Student: A glutamate on a helix of nitrogen regulatory protein P-II, from Halanaerobium, sits ringed by tyrosine, proline and arginine from an antibody Fv. How are changes to this binder judged?

Target: MKKIEAYIRPEKLNDLIDILESLGLKELSLSEIKNYNFKQIDPRTDYFDIDKLKRKIKVELIINYNEVDKFVDAIKKAANTGNFGDGKIFVYDIENAVRIRTGEEGVKAL

Starting Fv: VH: QVQLVQSGAEVKKPGSSVKVSCKASGGSVIYSSSSWVRQAPGQGLEYLGYIPLNVGTPRYNQKFKGRVTITADKSTSTAYMELSSLRSEDTAVYYCARLEIDLEVLRDSEYWGQGTMVTVSS VL: DVVMTQSPLSLPVTLGQPASISCRSSQSLVGSILKPELYWFQQRPGQSPRRLIYKISNRDSGVPDRFSGSGSGTDFTLKISRVEAEDVGVYYCMQKFGSLRTFGQGTKLEIK

Predicted complex (target, then binder):
Amino acid sequence: MKKIEAYIRPEKLNDLIDILESLGLKELSLSEIKNYNFKQIDPRTDYFDIDKLKRKIKVELIINYNEVDKFVDAIKKAANTGNFGDGKIFVYDIENAVRIRTGEEGVKAL
Amino acid sequence: QVQLVQSGAEVKKPGSSVKVSCKASGGSVIYSSSSWVRQAPGQGLEYLGYIPLNVGTPRYNQKFKGRVTITADKSTSTAYMELSSLRSEDTAVYYCARLEIDLEVLRDSEYWGQGTMVTVSS
Amino acid sequence: DVVMTQSPLSLPVTLGQPASISCRSSQSLVGSILKPELYWFQQRPGQSPRRLIYKISNRDSGVPDRFSGSGSGTDFTLKISRVEAEDVGVYYCMQKFGSLRTFGQGTKLEIK
Repeated sequence: MKKIEAYIRPEKLNDLIDILESLGLKELSLSEIKNYNFKQIDPRTDYFDIDKLKRKIKVELIINYNEVDKFVDAIKKAANTGNFGDGKIFVYDIENAVRIRTGEEGVKAL
Repeated sequence: QVQLVQSGAEVKKPGSSVKVSCKASGGSVIYSSSSWVRQAPGQGLEYLGYIPLNVGTPRYNQKFKGRVTITADKSTSTAYMELSSLRSEDTAVYYCARLEIDLEVLRDSEYWGQGTMVTVSS
Repeated sequence: DVVMTQSPLSLPVTLGQPASISCRSSQSLVGSILKPELYWFQQRPGQSPRRLIYKISNRDSGVPDRFSGSGSGTDFTLKISRVEAEDVGVYYCMQKFGSLRTFGQGTKLEIK
């Protein structure tokens, strides 16, 4: 099992959702986050304004190890504008999963 | 170029069921979804639901109270819509539409079938 | 439930003149993490519907550049800069939000 964690532009979320659904994804987790980029903070200002930070969407999904390349390629293509700030994709190994309701572990917890 | 061909017109009695097919020929086989839309005579378009073909899990307009069932057979590139407990107000042209996604160029294309007239009368 | 309201419902236009069709959503979902999308469809007499505009302002492949879409929040507009004879038909807006898809009631465009 692998976890994919992607940080993408908010305006790309709808396209990504459509593509992931068409790839057979059953569920994903979404979060809205604020991105602090040291190069984009104006050094001539002496104040910090959280409302000026760039928003990103964090997308998390769990997939079979043999589907990673397919999903990473789809996310990369769907979220790409060719411009700085398109985001990043991280791939994690899942050591274990535990279903909270039953205590089932590993593949059974899914 | 994708072509969608729907099954022929049907005349049904109230309380029965109808199953309309929509077969795709040509086009990409990688990723697609099928949608169903109906149009009563002289009326506007009404969305029934869709099925993402890889997932196999349909999504429905709740107005139909579980009367609509959408399925697909990937091996034949055919989608189906079944409407049960037919009423006279279900008389309409039923359209299928298909969204195909080309991941290489990140472009989708939408194709429509010719429509299937379903008449519900005693 | 979302209701999409089109105006006008009947639109007679002189050939070569501009046409404008409005579409209003009963509920804006601006501010949600998943954004609603708005589409425009054309149905010529005796034909199946055809997608014209996706995601508010993007023309579909093969759609002439005299068609343009705009809008935000709850208010959206389809414009035809110069109406041609082949533009006769009924125009529908549709709002997509997740699995929810809702059509407007349609605007019949006719040549005077």

Tutor: Structures and effects on binding alike are computed predictions, not measurements. Numbering is sequential along each chain, and each variant is built on the running best and compared with it.

Student: What is the impact of heavy Tyr31Leu, Glu104Tyr and Leu106Glu with light Lys35Ser?

Tutor: Predicted binding is about the same, so the start stays. Heavy Leu31 loses the tyrosine's packing against target Ser22 and Leu23, and heavy Glu106 only grazes target Lys77. Heavy position 104 trades its salt bridge with that lysine for packing against target Ile19, Leu23 and Ala74, while light Ser35 keeps the backbone hydrogen bond to target Asn14. Gains and losses may cancel.

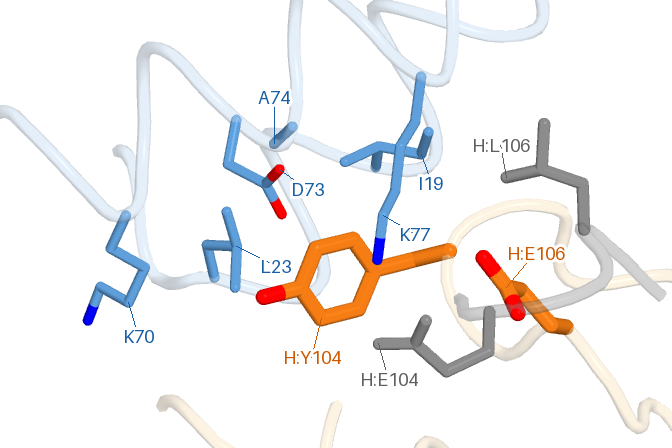
Heavy Glu104Tyr and Leu106Glu near target Ile19, Leu23 and Lys77, with the old binder laid onto the new pose, old side chains gray, new ones orange and target residues blue. These views use one predicted model apiece and draw its polar contacts as dashes; the text goes by what most predictions agree on, which may be fewer bonds.

Student: Is heavy Asn54Val a good or bad idea for binding?

Tutor: A bad one; predicted binding drops. The asparagine hydrogen-bonds to the backbone of target Ser22, which valine's side chain cannot do. That is a likely cause, though the variant's placement is uncertain.

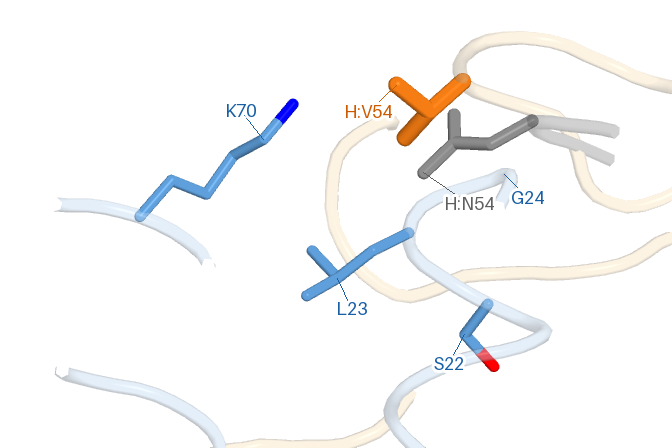
Heavy Asn54Val beside target Ser22, Leu23 and Gly24.

Student: If I introduce heavy Glu104Lys, does binding go down?

Tutor: Yes, it is predicted to drop. No reliable pose emerges, but turning the salt-bridge partner of target Lys77 positive plausibly replaces attraction with repulsion.

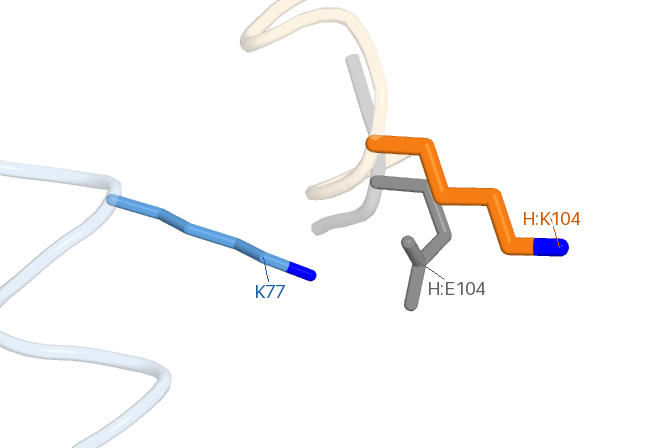
Heavy Glu104Lys beside target Lys77.

Student: Do heavy Val55Tyr and Leu106Tyr with light Lys35His and Lys55Arg make a weaker or stronger partner?

Tutor: Weaker, by prediction. In the start, heavy Val55 grazes target Gly24, heavy Leu106 rests against target Lys77, and light Lys55 pairs with target Asp15. Bulkier replacements may fit poorly, but the geometry is unresolved and no single substitution can be blamed.

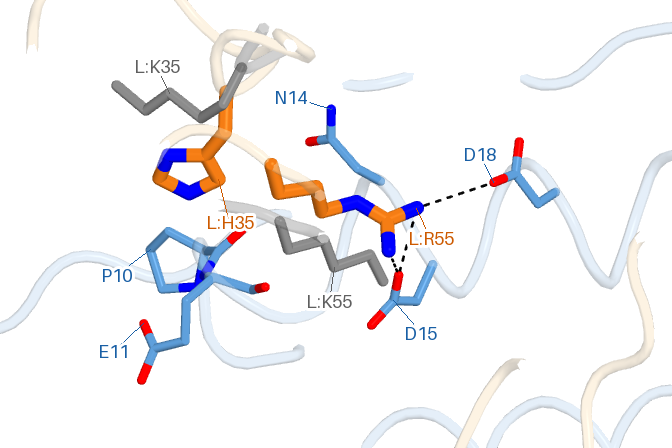
Light Lys35His and Lys55Arg near target Asn14, Asp15 and Asp18.

Student: Does light Lys35His alone favor binding or disfavor it?

Tutor: Neither, the prediction suggests, so the start remains the running best. The lysine bonds to target Asn14 through its backbone, which histidine could also do, although the pose is too uncertain to confirm it.

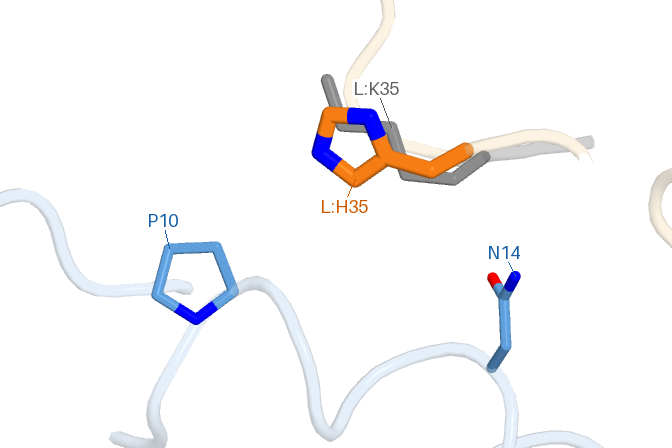
Light Lys35His near target Pro10 and Asn14.

Student: Tell me what heavy Leu106Lys does to affinity.

Tutor: It raises predicted affinity greatly, giving a new running best. Where leucine leans on target Lys77, lysine hydrogen-bonds to the backbone of target Asn80, despite the like charge of target Lys12 nearby. Heavy Leu103 gains packing against target Lys77 and Ala78, and heavy Tyr31 shifts from target Ser22 to Ile19. A long side chain with a donor at its tip seems to anchor CDR-H3 better.

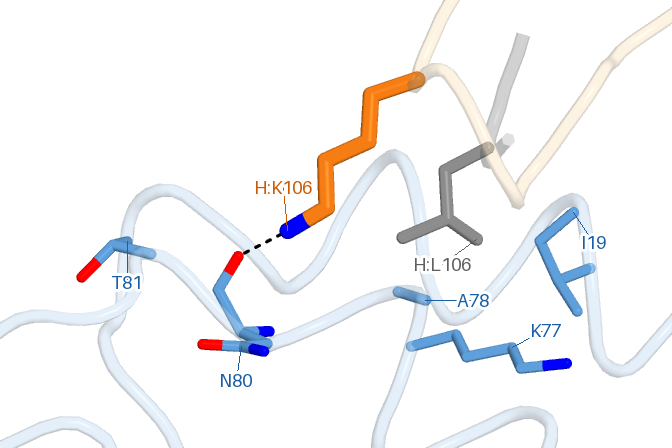
Heavy Leu106Lys among target Lys77, Ala78 and Asn80.

Student: How do heavy Ile30His and Lys106Ser with light Lys35Gln and Lys55Arg affect binding strength?

Tutor: Computed strength falls sharply. Serine is probably too short to reach target Asn80 as heavy Lys106 does, but there is no dependable pose, and the other substitutions may contribute.

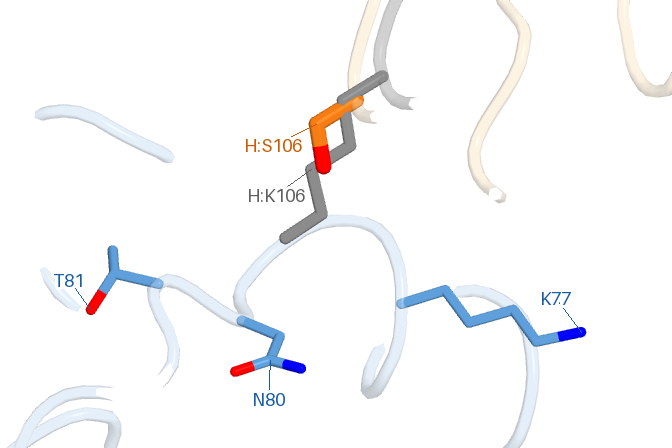
Heavy Lys106Ser near target Lys77, Asn80 and Thr81.

Student: Light Ile33Leu: good idea or bad?

Tutor: Bad for modelled binding, which drops. Isoleucine lies along the target strand at Leu30, Ser31 and Glu32. Leucine keeps target Leu30 and reaches Ile57 but leaves the others. Both are hydrophobic, so branching close to the backbone may suit this strand better.

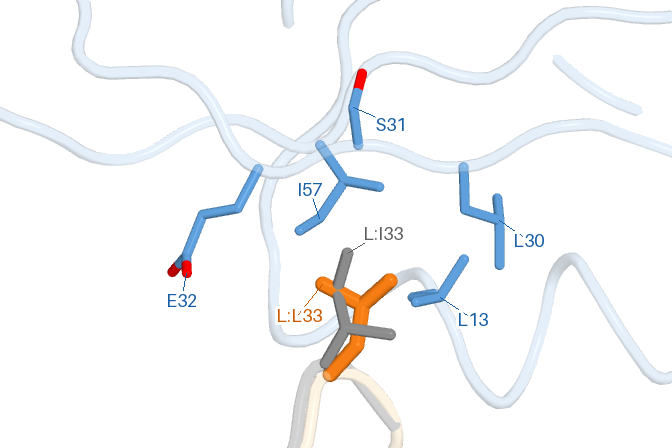
Light Ile33Leu beside target Leu30, Ser31, Glu32 and Ile57.

Student: Does binding go down with light Lys35Gly?

Tutor: Yes, steeply in the prediction, and the Fv has no well-defined placement. Glycine could still make the backbone bond to target Asn14, but its flexibility may unsettle CDR-L1. That would fit the tolerance of histidine, and of serine within a combination.

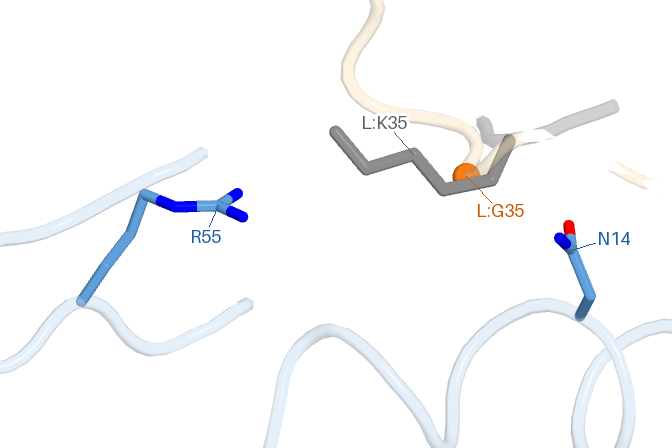
Light Lys35Gly near target Asn14 and Arg55.

Student: Is the heavy Ser32Ala variant a weaker or stronger partner?

Tutor: Apparently neither, as computed, so it is not adopted. Serine only brushes target Ser22 and alanine makes no lasting contact, suggesting the hydroxyl contributes little.

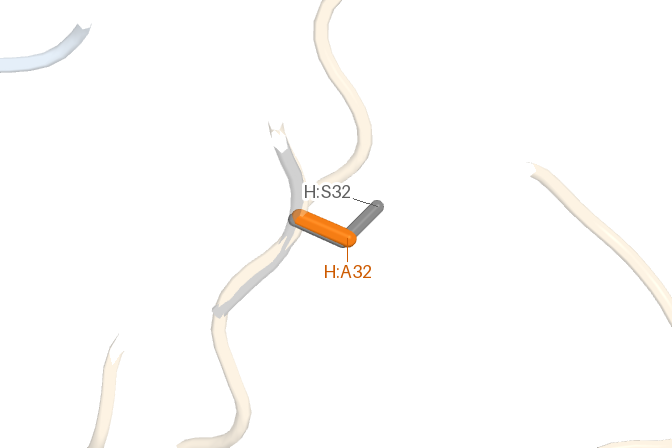
Heavy Ser32Ala, with no target residue close enough to draw.

Student: Do heavy Ile30His, Tyr31Asn, Thr57Tyr and Glu104Gln favor or disfavor binding?

Tutor: They strongly disfavor predicted binding. Asparagine lacks the ring that covers target Ile19 and Leu23, and glutamine lacks the charge that pairs with target Lys77. Either loss could matter, but neither is isolated and the pose is unreliable.

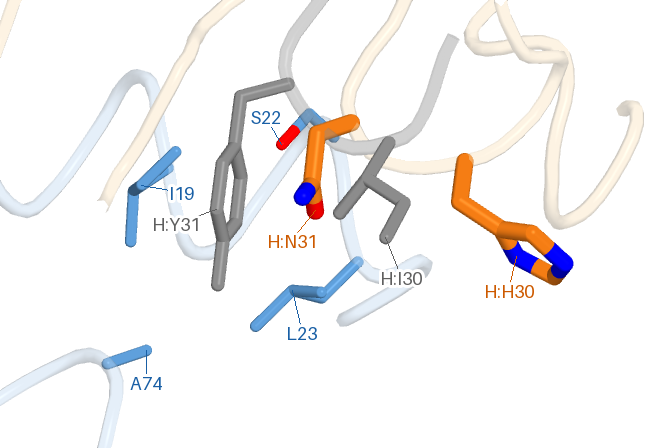
Heavy Tyr31Asn and Ile30His near target Ile19, Ser22 and Leu23.

Student: What do heavy Tyr31Trp, Ile101Leu and Lys106Ser with light Lys96Asn do to affinity?

Tutor: They lower expected affinity a great deal. Heavy Tyr31 and Ile101 both touch target Ile19, heavy Lys106 bonds to target Asn80, and light Lys96 forms a salt bridge with target Asp18. All these contacts are put at risk together, with no trustworthy structure to separate them.

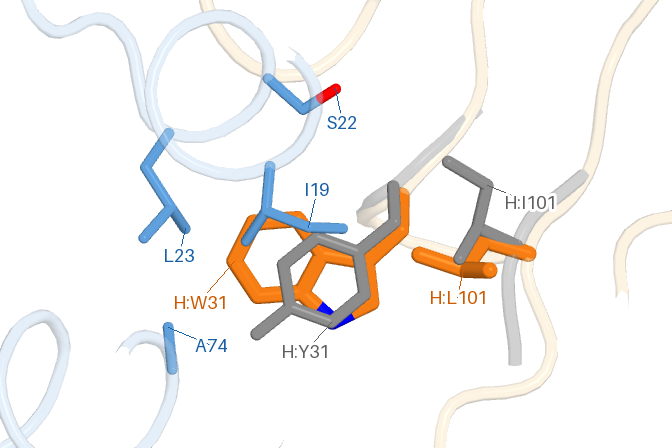
Heavy Tyr31Trp and Ile101Leu near target Ile19 and Leu23, with the variant laid onto the earlier design's pose.

Student: What is the impact of heavy Leu103Trp and Lys106His with light Lys35Thr and Glu37Leu?

Tutor: Predicted binding strength decreases greatly. Tryptophan may crowd the spot heavy Leu103 fills against target Ile19, Lys77 and Ala78, and leucine cannot reproduce light Glu37's hydrogen bond to target Asn14. With the pose unresolved, these are only possibilities.

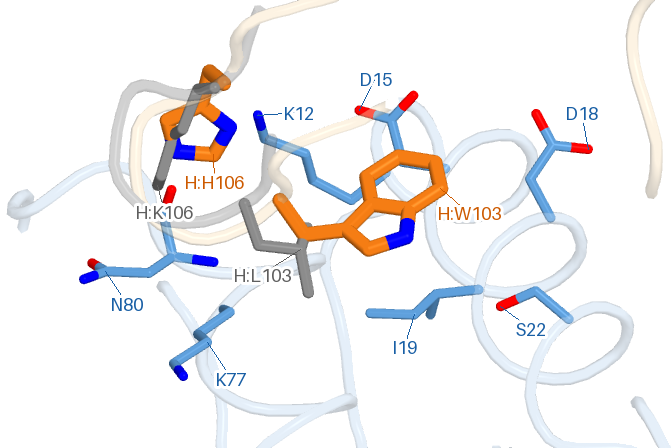
Heavy Leu103Trp and Lys106His near target Ile19, Lys77 and Asn80.

Student: Is light Leu29Phe a good or bad idea?

Tutor: A good one; predicted affinity rises, and this becomes the running best. Neither residue steadily touches the target, so the contacts do not explain the gain.

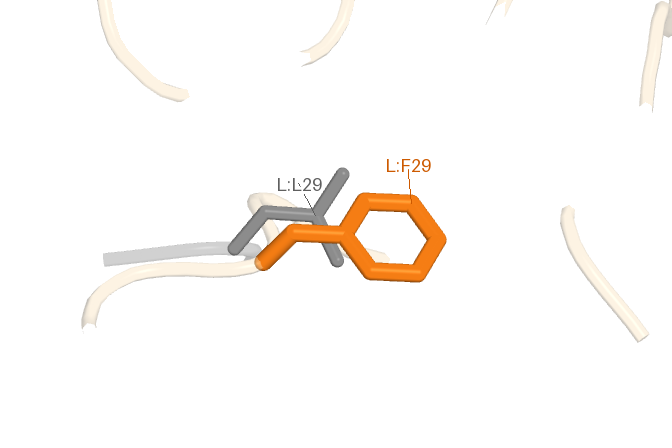
Light Leu29Phe, with no target residue near enough to show.

Student: If I add heavy Ile30Glu, Ser32Ala and Ile101Tyr with light Leu100Arg, does binding go down?

Tutor: No, it is predicted to go up, and all four join the running best. Heavy Tyr101 keeps isoleucine's contact with target Ile19 and extends to Asp15, although heavy Lys106 loses its bond to target Asn80. Heavy Glu30 and Ala32 merely skim target Ser22, and light Arg100 makes no stable contact. The ring's wider reach may help, but no variant isolates it.

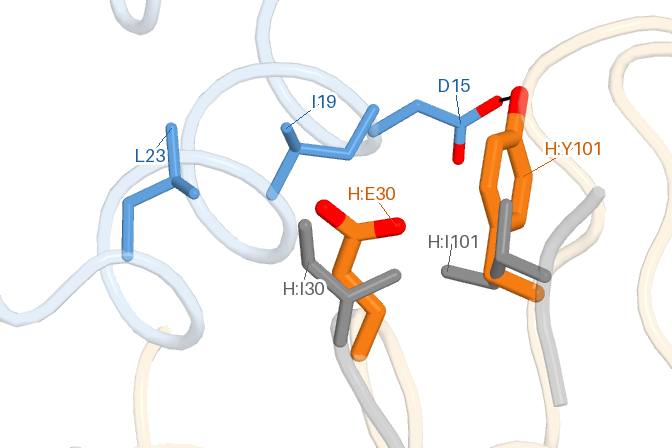
Heavy Ile101Tyr and Ile30Glu near target Asp15, Ile19 and Leu23.

Student: Does heavy Glu104Asp make a weaker or stronger partner?

Tutor: Neither, it appears from the prediction, so glutamate stays. The shorter aspartate loses packing against target Lys77 but keeps the salt bridge, which seems sufficient.

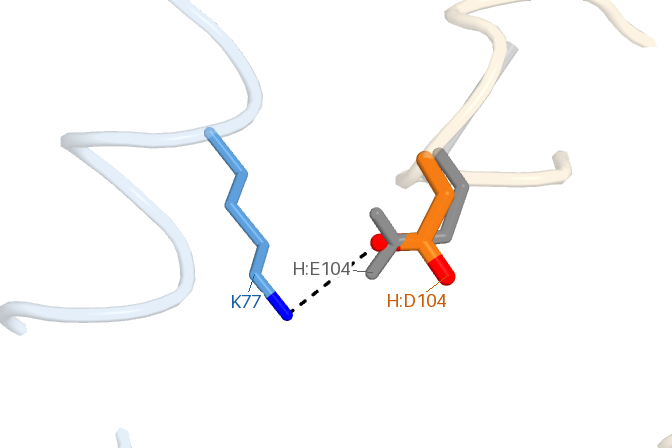
Heavy Glu104Asp beside target Lys77.

Student: Does heavy Tyr31Ile favor binding or disfavor it?

Tutor: It disfavors modelled binding and is not kept. Isoleucine retains target Ile19 but loses Leu23, and heavy Lys106 loses a hydrogen bond to the backbone of target Lys77. The tyrosine ring probably spans neighboring helical turns better.

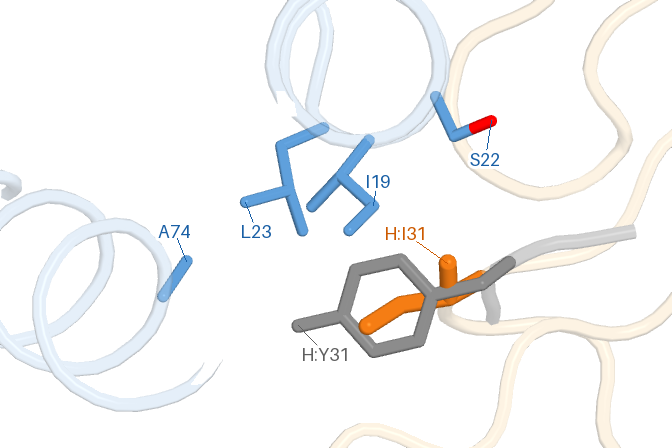
Heavy Tyr31Ile near target Ile19, Ser22 and Leu23.

Student: Which design is best overall?

Tutor: The one carrying heavy Ile30Glu, Ser32Ala, Ile101Tyr and Leu106Lys with light Leu29Phe and Leu100Arg. It is predicted to bind far better than the start, with a confidently modelled interface.

Its sequence: VH: QVQLVQSGAEVKKPGSSVKVSCKASGGSVEYASSSWVRQAPGQGLEYLGYIPLNVGTPRYNQKFKGRVTITADKSTSTAYMELSSLRSEDTAVYYCARLEYDLEVKRDSEYWGQGTMVTVSS VL: DVVMTQSPLSLPVTLGQPASISCRSSQSFVGSILKPELYWFQQRPGQSPRRLIYKISNRDSGVPDRFSGSGSGTDFTLKISRVEAEDVGVYYCMQKFGSRRTFGQGTKLEIK

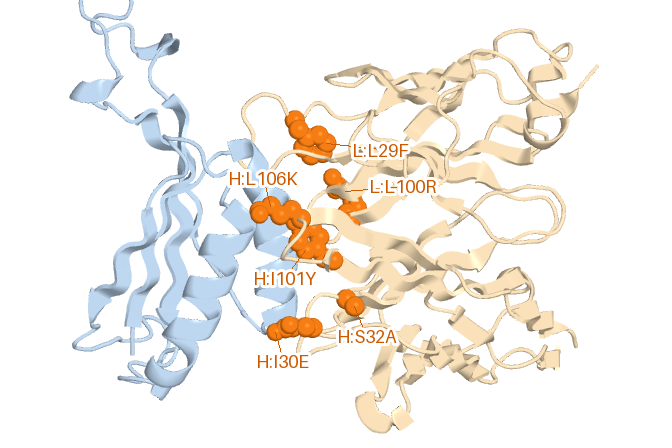
The whole final complex, with the target pale blue, the binder pale orange and side chains that differ from the start as orange spheres.

Student: What does this target want from a binder?

Tutor: The predictions favor hydrophobic cover for its helices: tyrosine at heavy 31 over target Ile19 and Leu23, leucine at heavy 103 against target Ala74, Lys77 and Ala78, and possibly tyrosine at heavy 101. Around target Lys77 and Asn80, they favor an acid at heavy 104 and, most clearly, lysine at heavy 106. Isoleucine at light 33 suits the target strand, and phenylalanine at light 29 helps without steady contact.

The best design also keeps heavy Tyr50 and Arg59 on target Glu21, light Glu37 on target Asn14, and light Lys55 and Lys96 on target Asp15 and Asp18, though none is varied alone. The predictions argue against glycine at light 35, leucine at light 33, a positive charge at heavy 104, valine in place of the hydrogen-bonding heavy Asn54, and trading the ring at heavy 31 for isoleucine.